# Nanobody substitutions against a DUF1905 domain-containing protein

The target was a bacterial DUF1905 domain-containing protein.

Target sequence: MSDHVFHAQVWEHSPDEPGSRHFLTLPADVAEDVAFEAGPRGGFGSVRVEVTVGRSTWRTSLFPDSKAGTFVLPMKKPVRLANDLHAGDTCEVRLTLVGS

Starting nanobody, numbered sequentially along the chain: EVQLLESGGGLVQPGGSLRLSCAASGFTSDDGIESWVRQAPGKGPEWVSGIMVVLGIPYYARSVKGRFTISRDNSKNTLYLQMNSLRAEDTAVYYCARTGVDKPVGYGWSGFEYRGQGTLVTVSS

This is the structural model for those sequences.
Amino acid sequence: MSDHVFHAQVWEHSPDEPGSRHFLTLPADVAEDVAFEAGPRGGFGSVRVEVTVGRSTWRTSLFPDSKAGTFVLPMKKPVRLANDLHAGDTCEVRLTLVGS
Amino acid sequence: EVQLLESGGGLVQPGGSLRLSCAASGFTSDDGIESWVRQAPGKGPEWVSGIMVVLGIPYYARSVKGRFTISRDNSKNTLYLQMNSLRAEDTAVYYCARTGVDKPVGYGWSGFEYRGQGTLVTVSS
Repeated sequence: MSDHVFHAQVWEHSPDEPGSRHFLTLPADVAEDVAFEAGPRGGFGSVRVEVTVGRSTWRTSLFPDSKAGTFVLPMKKPVRLANDLHAGDTCEVRLTLVGS
Repeated sequence: EVQLLESGGGLVQPGGSLRLSCAASGFTSDDGIESWVRQAPGKGPEWVSGIMVVLGIPYYARSVKGRFTISRDNSKNTLYLQMNSLRAEDTAVYYCARTGVDKPVGYGWSGFEYRGQGTLVTVSS
């Protein structure tokens, strides 16, 4: 069993795009560990995870950002509201890979 | 009602180019992954390329990277695939497909919530 625990800052996609969305970026060392644990990946190269932030636990996918050499994690509004998280805030993230 | 309508297929010589379009309607366009999936005669579906709608991050299968470019015009809710340096093995029906960011995305049709009817691309001399 591999829990990945790290801190990351919530960031907001530019407000000049349709819909304002929030994300986390995995630290590079965590992204490397996740990619190694996941092994070969199909399609987008995304990794299915279960994520815990504060009082919220949910399932989502990590999406590779090859330019940055890491993954981005979508931070949906119900999670942010439940934990009073805003762009610029740092939160502790626990994630575990979920099998296919 | 949600719809995906592909267009732009046709007959083209090896080395040629085509641009596929997929007009989307009925979506709240700020949440999703849009992809091109192709299916050659007698073969299973093959994911070709995808884009994260909000961030515009593109993804490519190794077989098409460097030859195909995915893009999206969010003001028109239209997905594009520019296909250059076409080869006979690119012959297939090309479908656009969409799913939410929280769904599994894998090989074939697994995880895609919506798909169009497809547009035929034939690469032949």

All structures and outcomes were computed rather than measured, with each substitution judged by its predicted effect on the interface.

1. Tyr107Thr shortened a CDR3 side chain of the binder that rested against target Gly42. The variant came out ahead in the prediction and became the baseline, the design on which the next step was built. Thr107 made no consistent contact with the target, so the ring appeared dispensable, although the contacts did not explain the gain.

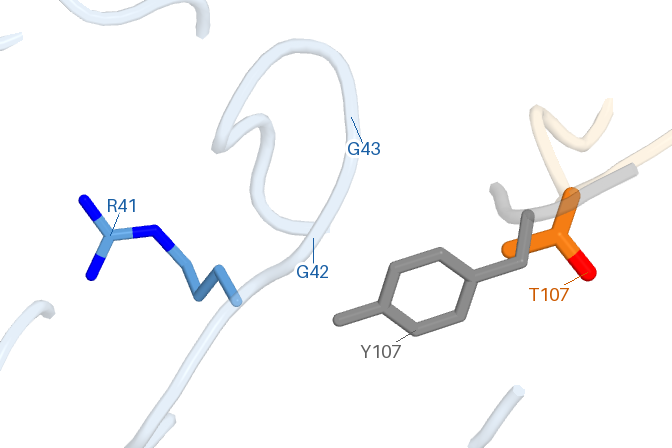
Tyr107Thr is shown with the old side chain in gray, the new one in orange and target Arg41, Gly42 and Gly43 in blue. The close-ups each come from a single predicted structure, whose polar contacts are dashed; the description keeps to bonds found in a majority of the models.

2. Tyr59Phe removed the hydroxyl from a CDR2 residue that lay against target Phe44 and Pro64 and hydrogen-bonded to the Pro64 backbone. The predicted loss was large, and Tyr59 stayed. The variant could not be placed reliably on the target, which suggested that the hydroxyl's bond helped anchor the nanobody.

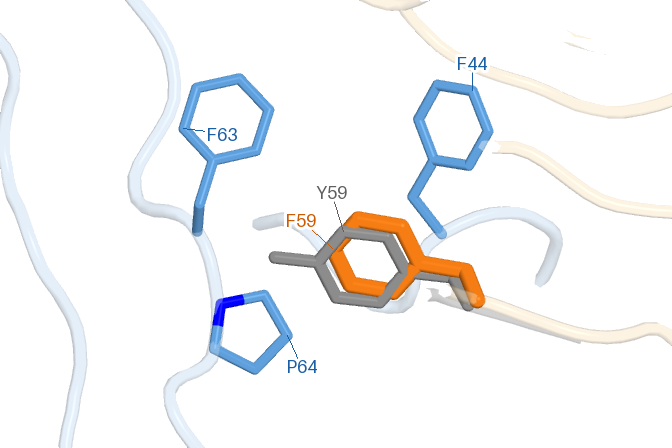
Tyr59Phe is shown with target Phe44, Phe63 and Pro64.

3. Met52Phe put an aromatic ring in CDR2, where methionine touched target Phe23, Phe63 and Val72. Predicted binding was essentially unchanged, and the baseline stood. Phe52 reached both phenylalanines but not Val72, while binder Asp30 lost a contact with target Arg21. This hydrophobic patch seemed to tolerate a ring without rewarding it.

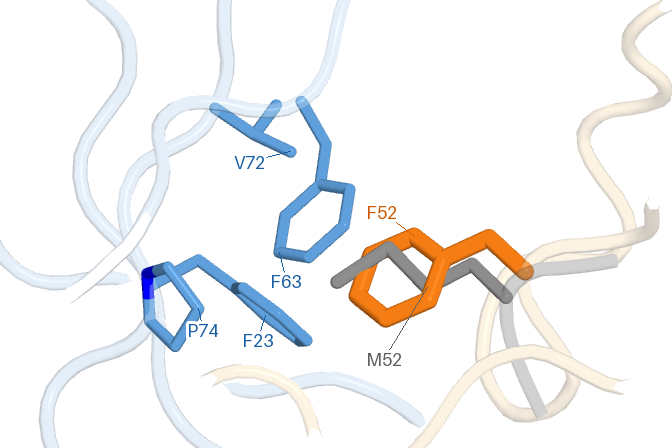
Met52Phe is shown among target Phe23, Phe63, Val72 and Pro74.

4. Val54Ala trimmed a CDR2 residue that touched target His13, Arg21 and Phe23 and bonded to His13 through its backbone. It was predicted to improve binding and was kept. Ala54 retained the hydrogen bond and the Phe23 contact, and binder Lys103 and Pro104 now engaged target Arg48. The smaller side chain may have let the nanobody settle with CDR3 closer to the target.

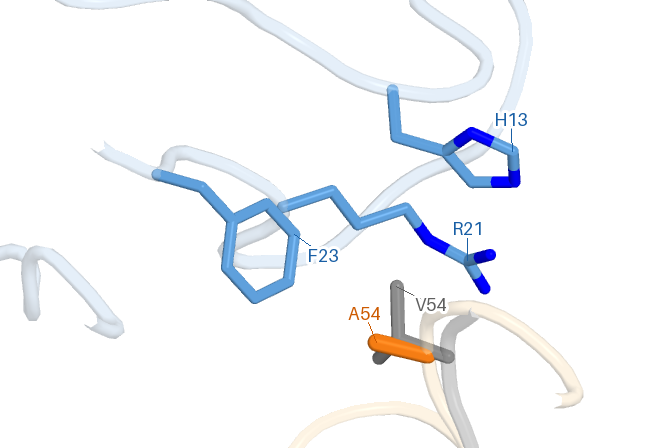
Val54Ala appears beside target His13, Arg21 and Phe23.

5. Leu55Ile moved the branch point of a CDR2 side chain nestled against target Trp11, His13 and Phe23. The prediction came out about level, so Leu55 remained. Isoleucine met the same residues, suggesting that either isomer could cover this aromatic surface.

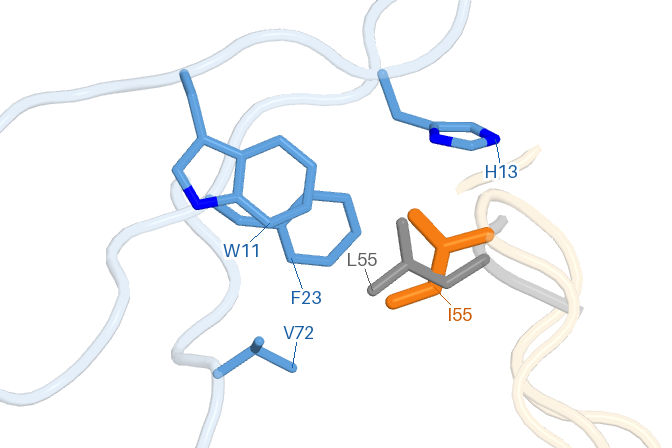
Leu55Ile is shown with target Trp11, His13, Phe23 and Val72.

6. Met52Leu replaced the binder methionine touching target Phe23, Phe63 and Val72 with a shorter, branched residue. A large predicted gain made this the new baseline. Leu52 contacted Phe23 and Phe63 and found no new partner. Its compact shape may have fitted these rings better than flexible methionine or bulky phenylalanine, but the contacts alone did not account for the size of the gain.

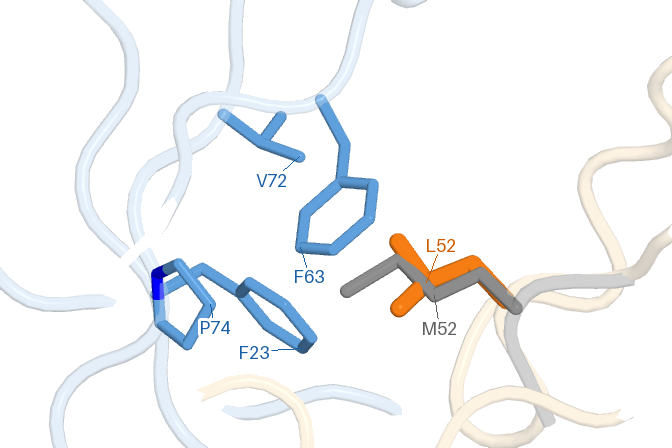
Met52Leu appears among target Phe23, Phe63, Val72 and Pro74.

7. Asp102Tyr changed a CDR3 residue that formed a salt bridge with target Lys76, a hydrogen bond with Thr60 and, through its backbone, another with Arg48. The variant fell far behind in the prediction and was dropped. Tyr102 lay against target Arg59 and Thr60 without those bonds, and binder Val101 and Lys103 also lost backbone hydrogen bonds. The small, charged aspartate probably organized a polar network that a neutral ring could not support.

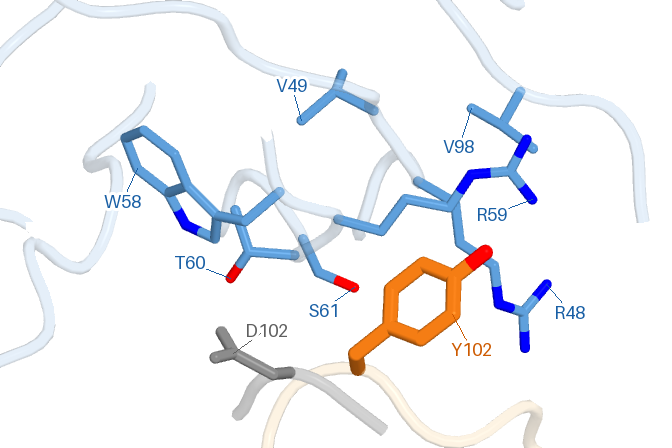
Asp102Tyr is shown near target Arg48, Trp58, Arg59, Thr60 and Ser61.

8. Tyr59Phe was applied to the baseline now carrying Leu52 and Ala54, in which the tyrosine still touched target Phe44 and Pro64 and bonded to the Pro64 backbone. It was predicted to impair binding severely and was discarded. As in step 2, no dependable binding arrangement emerged, so the gains elsewhere in CDR2 apparently could not make up for the hydroxyl.

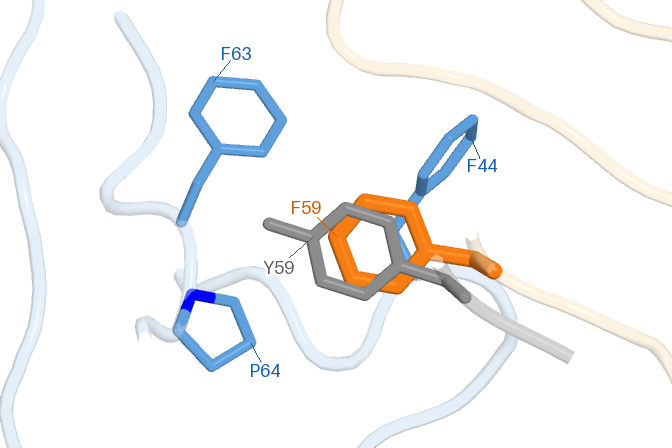
Tyr59Phe appears beside target Phe44, Phe63 and Pro64.

9. Gly50Ile added a bulky side chain at a CDR2 position that only grazed target Phe44. The result was a large predicted loss, and glycine was retained. Ile50 did press against Phe44, but binder Ile33 lost that same partner, Leu52 lost target Phe23, and Lys103 lost its bond to target Arg48. The added bulk likely displaced neighbors that were already well seated.

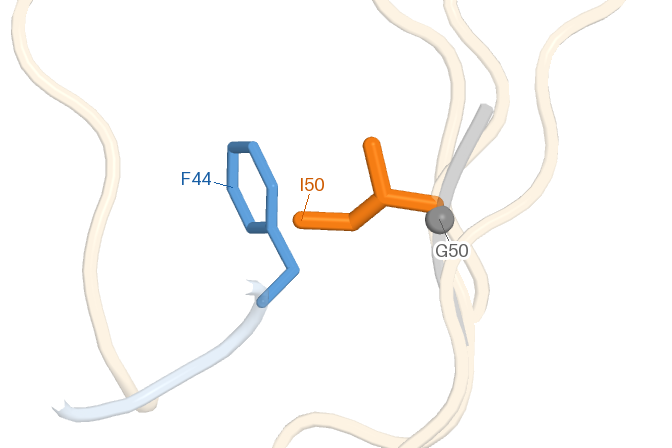
Gly50Ile is shown next to target Phe44.

10. Asp31Tyr placed a large aromatic residue in CDR1, where aspartate made only glancing contact with target Arg21. This brought a predicted gain and was carried forward. Tyr31 hydrogen-bonded to the backbones of target Ser20, His22 and Met75 and fitted against Ser20, Arg21, Phe23, Pro74, Met75 and Lys76. Filling this underused site with a ring that could also form hydrogen bonds presumably outweighed the loss of binder Lys103's bond to target Arg48.

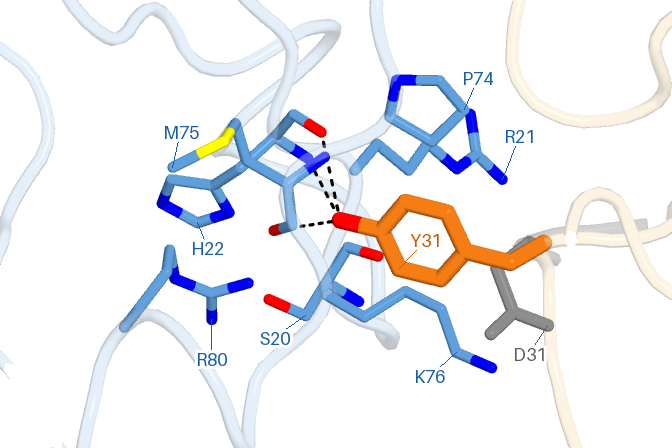
Asp31Tyr is shown with target Ser20, Arg21, His22, Pro74, Met75 and Lys76.

11. Ile33Ala cut back a CDR1 side chain that touched target Phe44 and Phe63. It came out far behind in the prediction, leaving the baseline unchanged. Ala33 reached only Phe44, while binder Tyr31 and Leu52 lost their packing with target Met75 and Phe23, respectively. Binder Val101 shifted its backbone bonding from target Thr60 to Ser61. In this setting, the truncation probably left a gap that disturbed the surrounding fit.

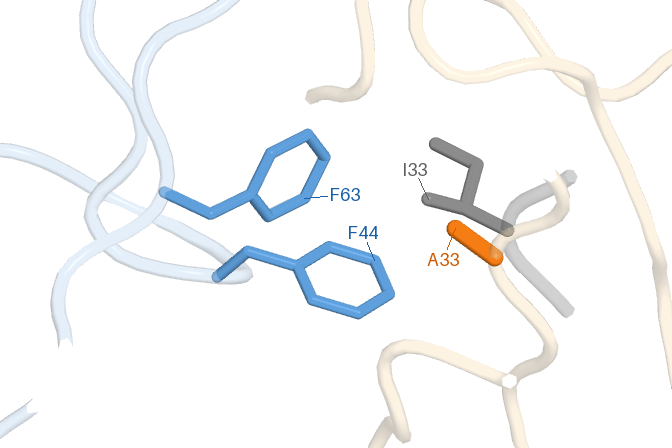
Ile33Ala appears with target Phe44 and Phe63.

12. Ile51Trp enlarged a CDR2 residue that scarcely reached target Phe44. Predicted binding fell sharply, and the substitution was set aside. Tryptophan engaged Phe44 no better, and packing was lost between binder Tyr31 and target Met75 and between binder Leu52 and target Phe23. The large ring may have distorted the nanobody beneath its binding loops.

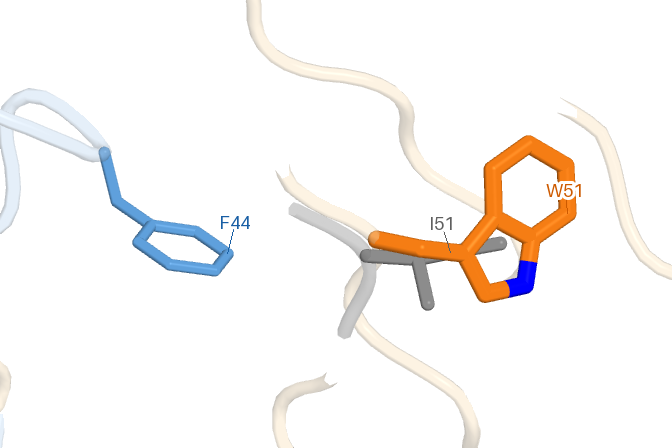
Ile51Trp is shown with target Phe44.

13. Tyr59Arg put a flexible, positively charged side chain in place of the binder tyrosine that contacted target Phe44 and Pro64 and bonded to the Pro64 backbone. A large predicted loss followed, so tyrosine stayed. Arg59 touched both residues and hydrogen-bonded to target Ser66 and the Phe44 backbone, but the Pro64 bond was gone and binder Tyr31 lost its hold on target Met75. Together with Tyr59Phe, this suggested that the site favored a hydroxyl held in position by a rigid ring.

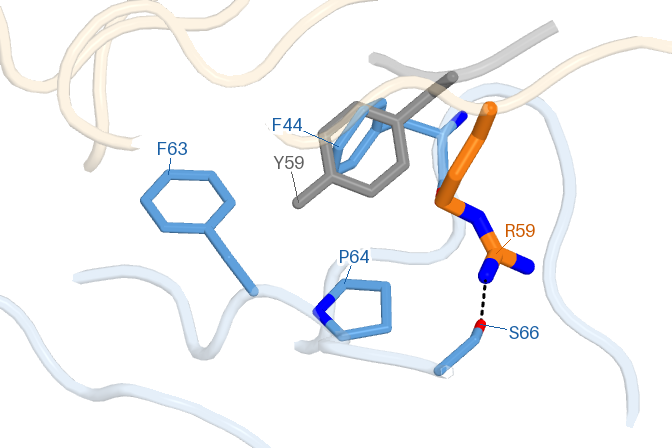
Tyr59Arg is shown near target Phe44, Phe63, Pro64 and Ser66.

14. Gly32Ala and Ile33Ala were made together in CDR1, where the glycine had no stable target contact and the isoleucine touched target Phe44 and Phe63. The pair came out ahead in the prediction, and both joined the baseline. Ala32 had no stable contact either, but Ala33 now reached both phenylalanines, and binder Val101 gained a backbone-to-backbone hydrogen bond with target Ser61. Only Gly32Ala separated this variant from that of step 11, so it may have restricted the loop to a shape that suited Ala33. It was never tested with Ile33.

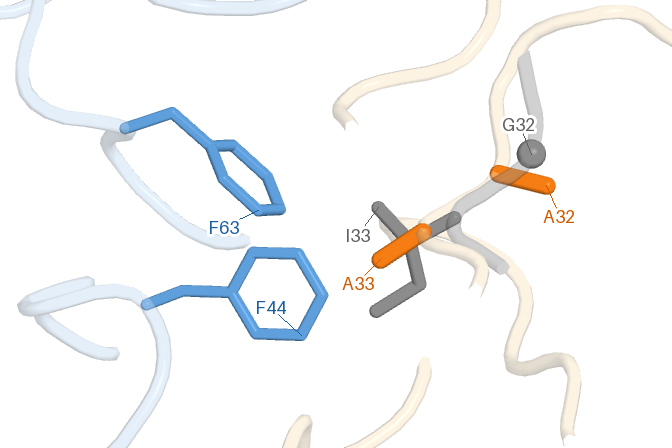
Gly32Ala and Ile33Ala are shown with target Phe44 and Phe63.

15. Ser35Arg introduced a long, charged side chain at a CDR1 position that lightly brushed target Phe44. It was predicted to impair binding greatly and was not kept. Arg35 leaned on Phe44 and binder Ala54 regained a backbone bond to target His13, but binder Tyr31 parted from target Ser20, and binder Leu52 from target Phe23. Bulk and charge were probably hard to accommodate beside the hydrophobic Phe44 ring.

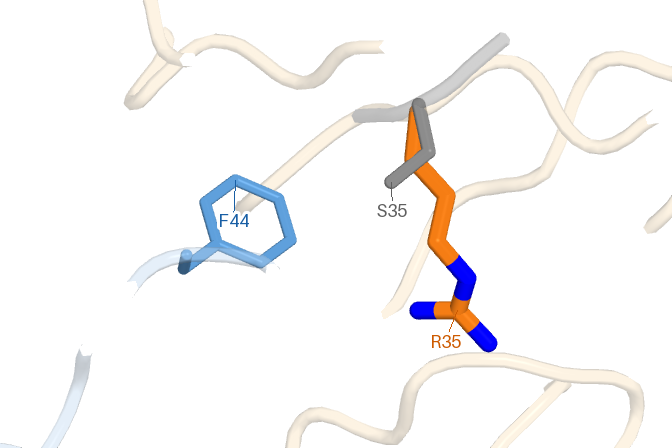
Ser35Arg appears next to target Phe44.

16. Ala54Val and Ile57Lys were combined in CDR2, where the alanine touched target Arg21 and Phe23 and the isoleucine touched target Asp65. The predicted loss was large, and neither was adopted. Lys57 formed a salt bridge with Asp65, while Val54 gained a backbone bond to target His13 but lost Phe23. Binder Tyr31 lost its contacts with target Ser20 and Phe23. Crowding by valine would fit step 4, although the effects of the two substitutions could not be separated.

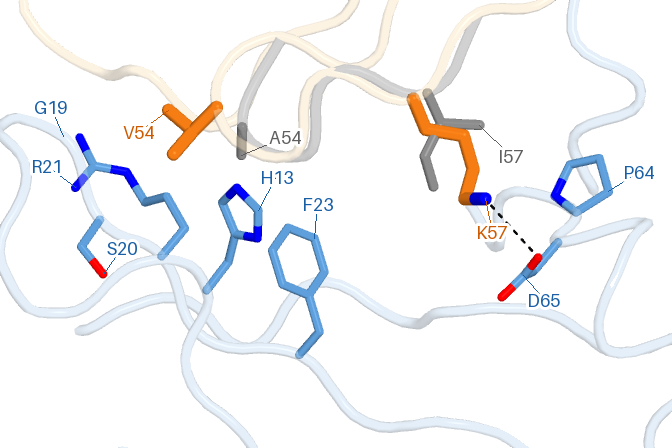
Ala54Val and Ile57Lys are shown with target His13, Ser20, Arg21, Phe23 and Asp65.

The best design was the baseline from step 14, which carried Asp31Tyr, Gly32Ala, Ile33Ala, Met52Leu, Val54Ala and Tyr107Thr. It came out far ahead of the starting nanobody in the prediction, and its interface was modelled with confidence.

Final sequence: EVQLLESGGGLVQPGGSLRLSCAASGFTSDYAAESWVRQAPGKGPEWVSGILVALGIPYYARSVKGRFTISRDNSKNTLYLQMNSLRAEDTAVYYCARTGVDKPVGTGWSGFEYRGQGTLVTVSS

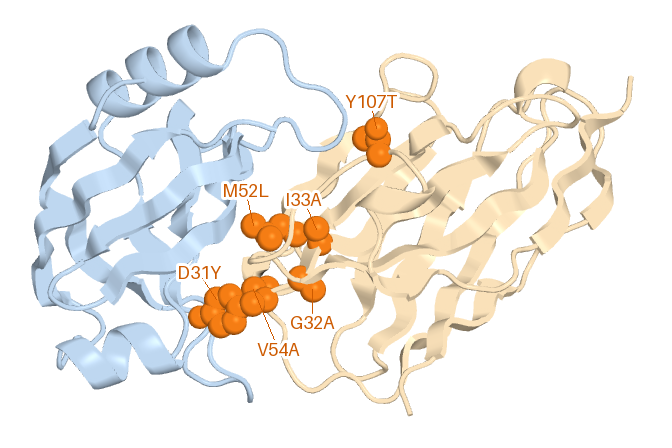
The final complex is shown with the target in pale blue, the binder in pale orange and the side chains that differ from the start as orange spheres.

Overall, the predictions favored a binder that covered the target's Phe23, Phe44 and Phe63 with closely fitting hydrophobic residues. That meant leucine at binder position 52, alanine at 54, leucine or isoleucine at 55, and alanine at 33 when paired with alanine at 32. Binder Trp47, Val101 and Val105 added to this cover, though they were never varied.

The favored polar anchors on the binder were Tyr31, bonded to the target backbone at Ser20, His22 and Met75; Tyr59, bonded to the backbone of target Pro64; and Asp102, linked to target Arg48, Thr60 and Lys76. Position 107 needed no aromatic ring.

The predictions disfavored replacing Tyr59 or Asp102, shrinking Ile33 on its own, adding bulk at binder positions 35, 50 or 51, and combining Val54 with Lys57. A new contact, even a salt bridge, seldom brought a predicted gain when the fit around Tyr31 or Leu52 loosened with it.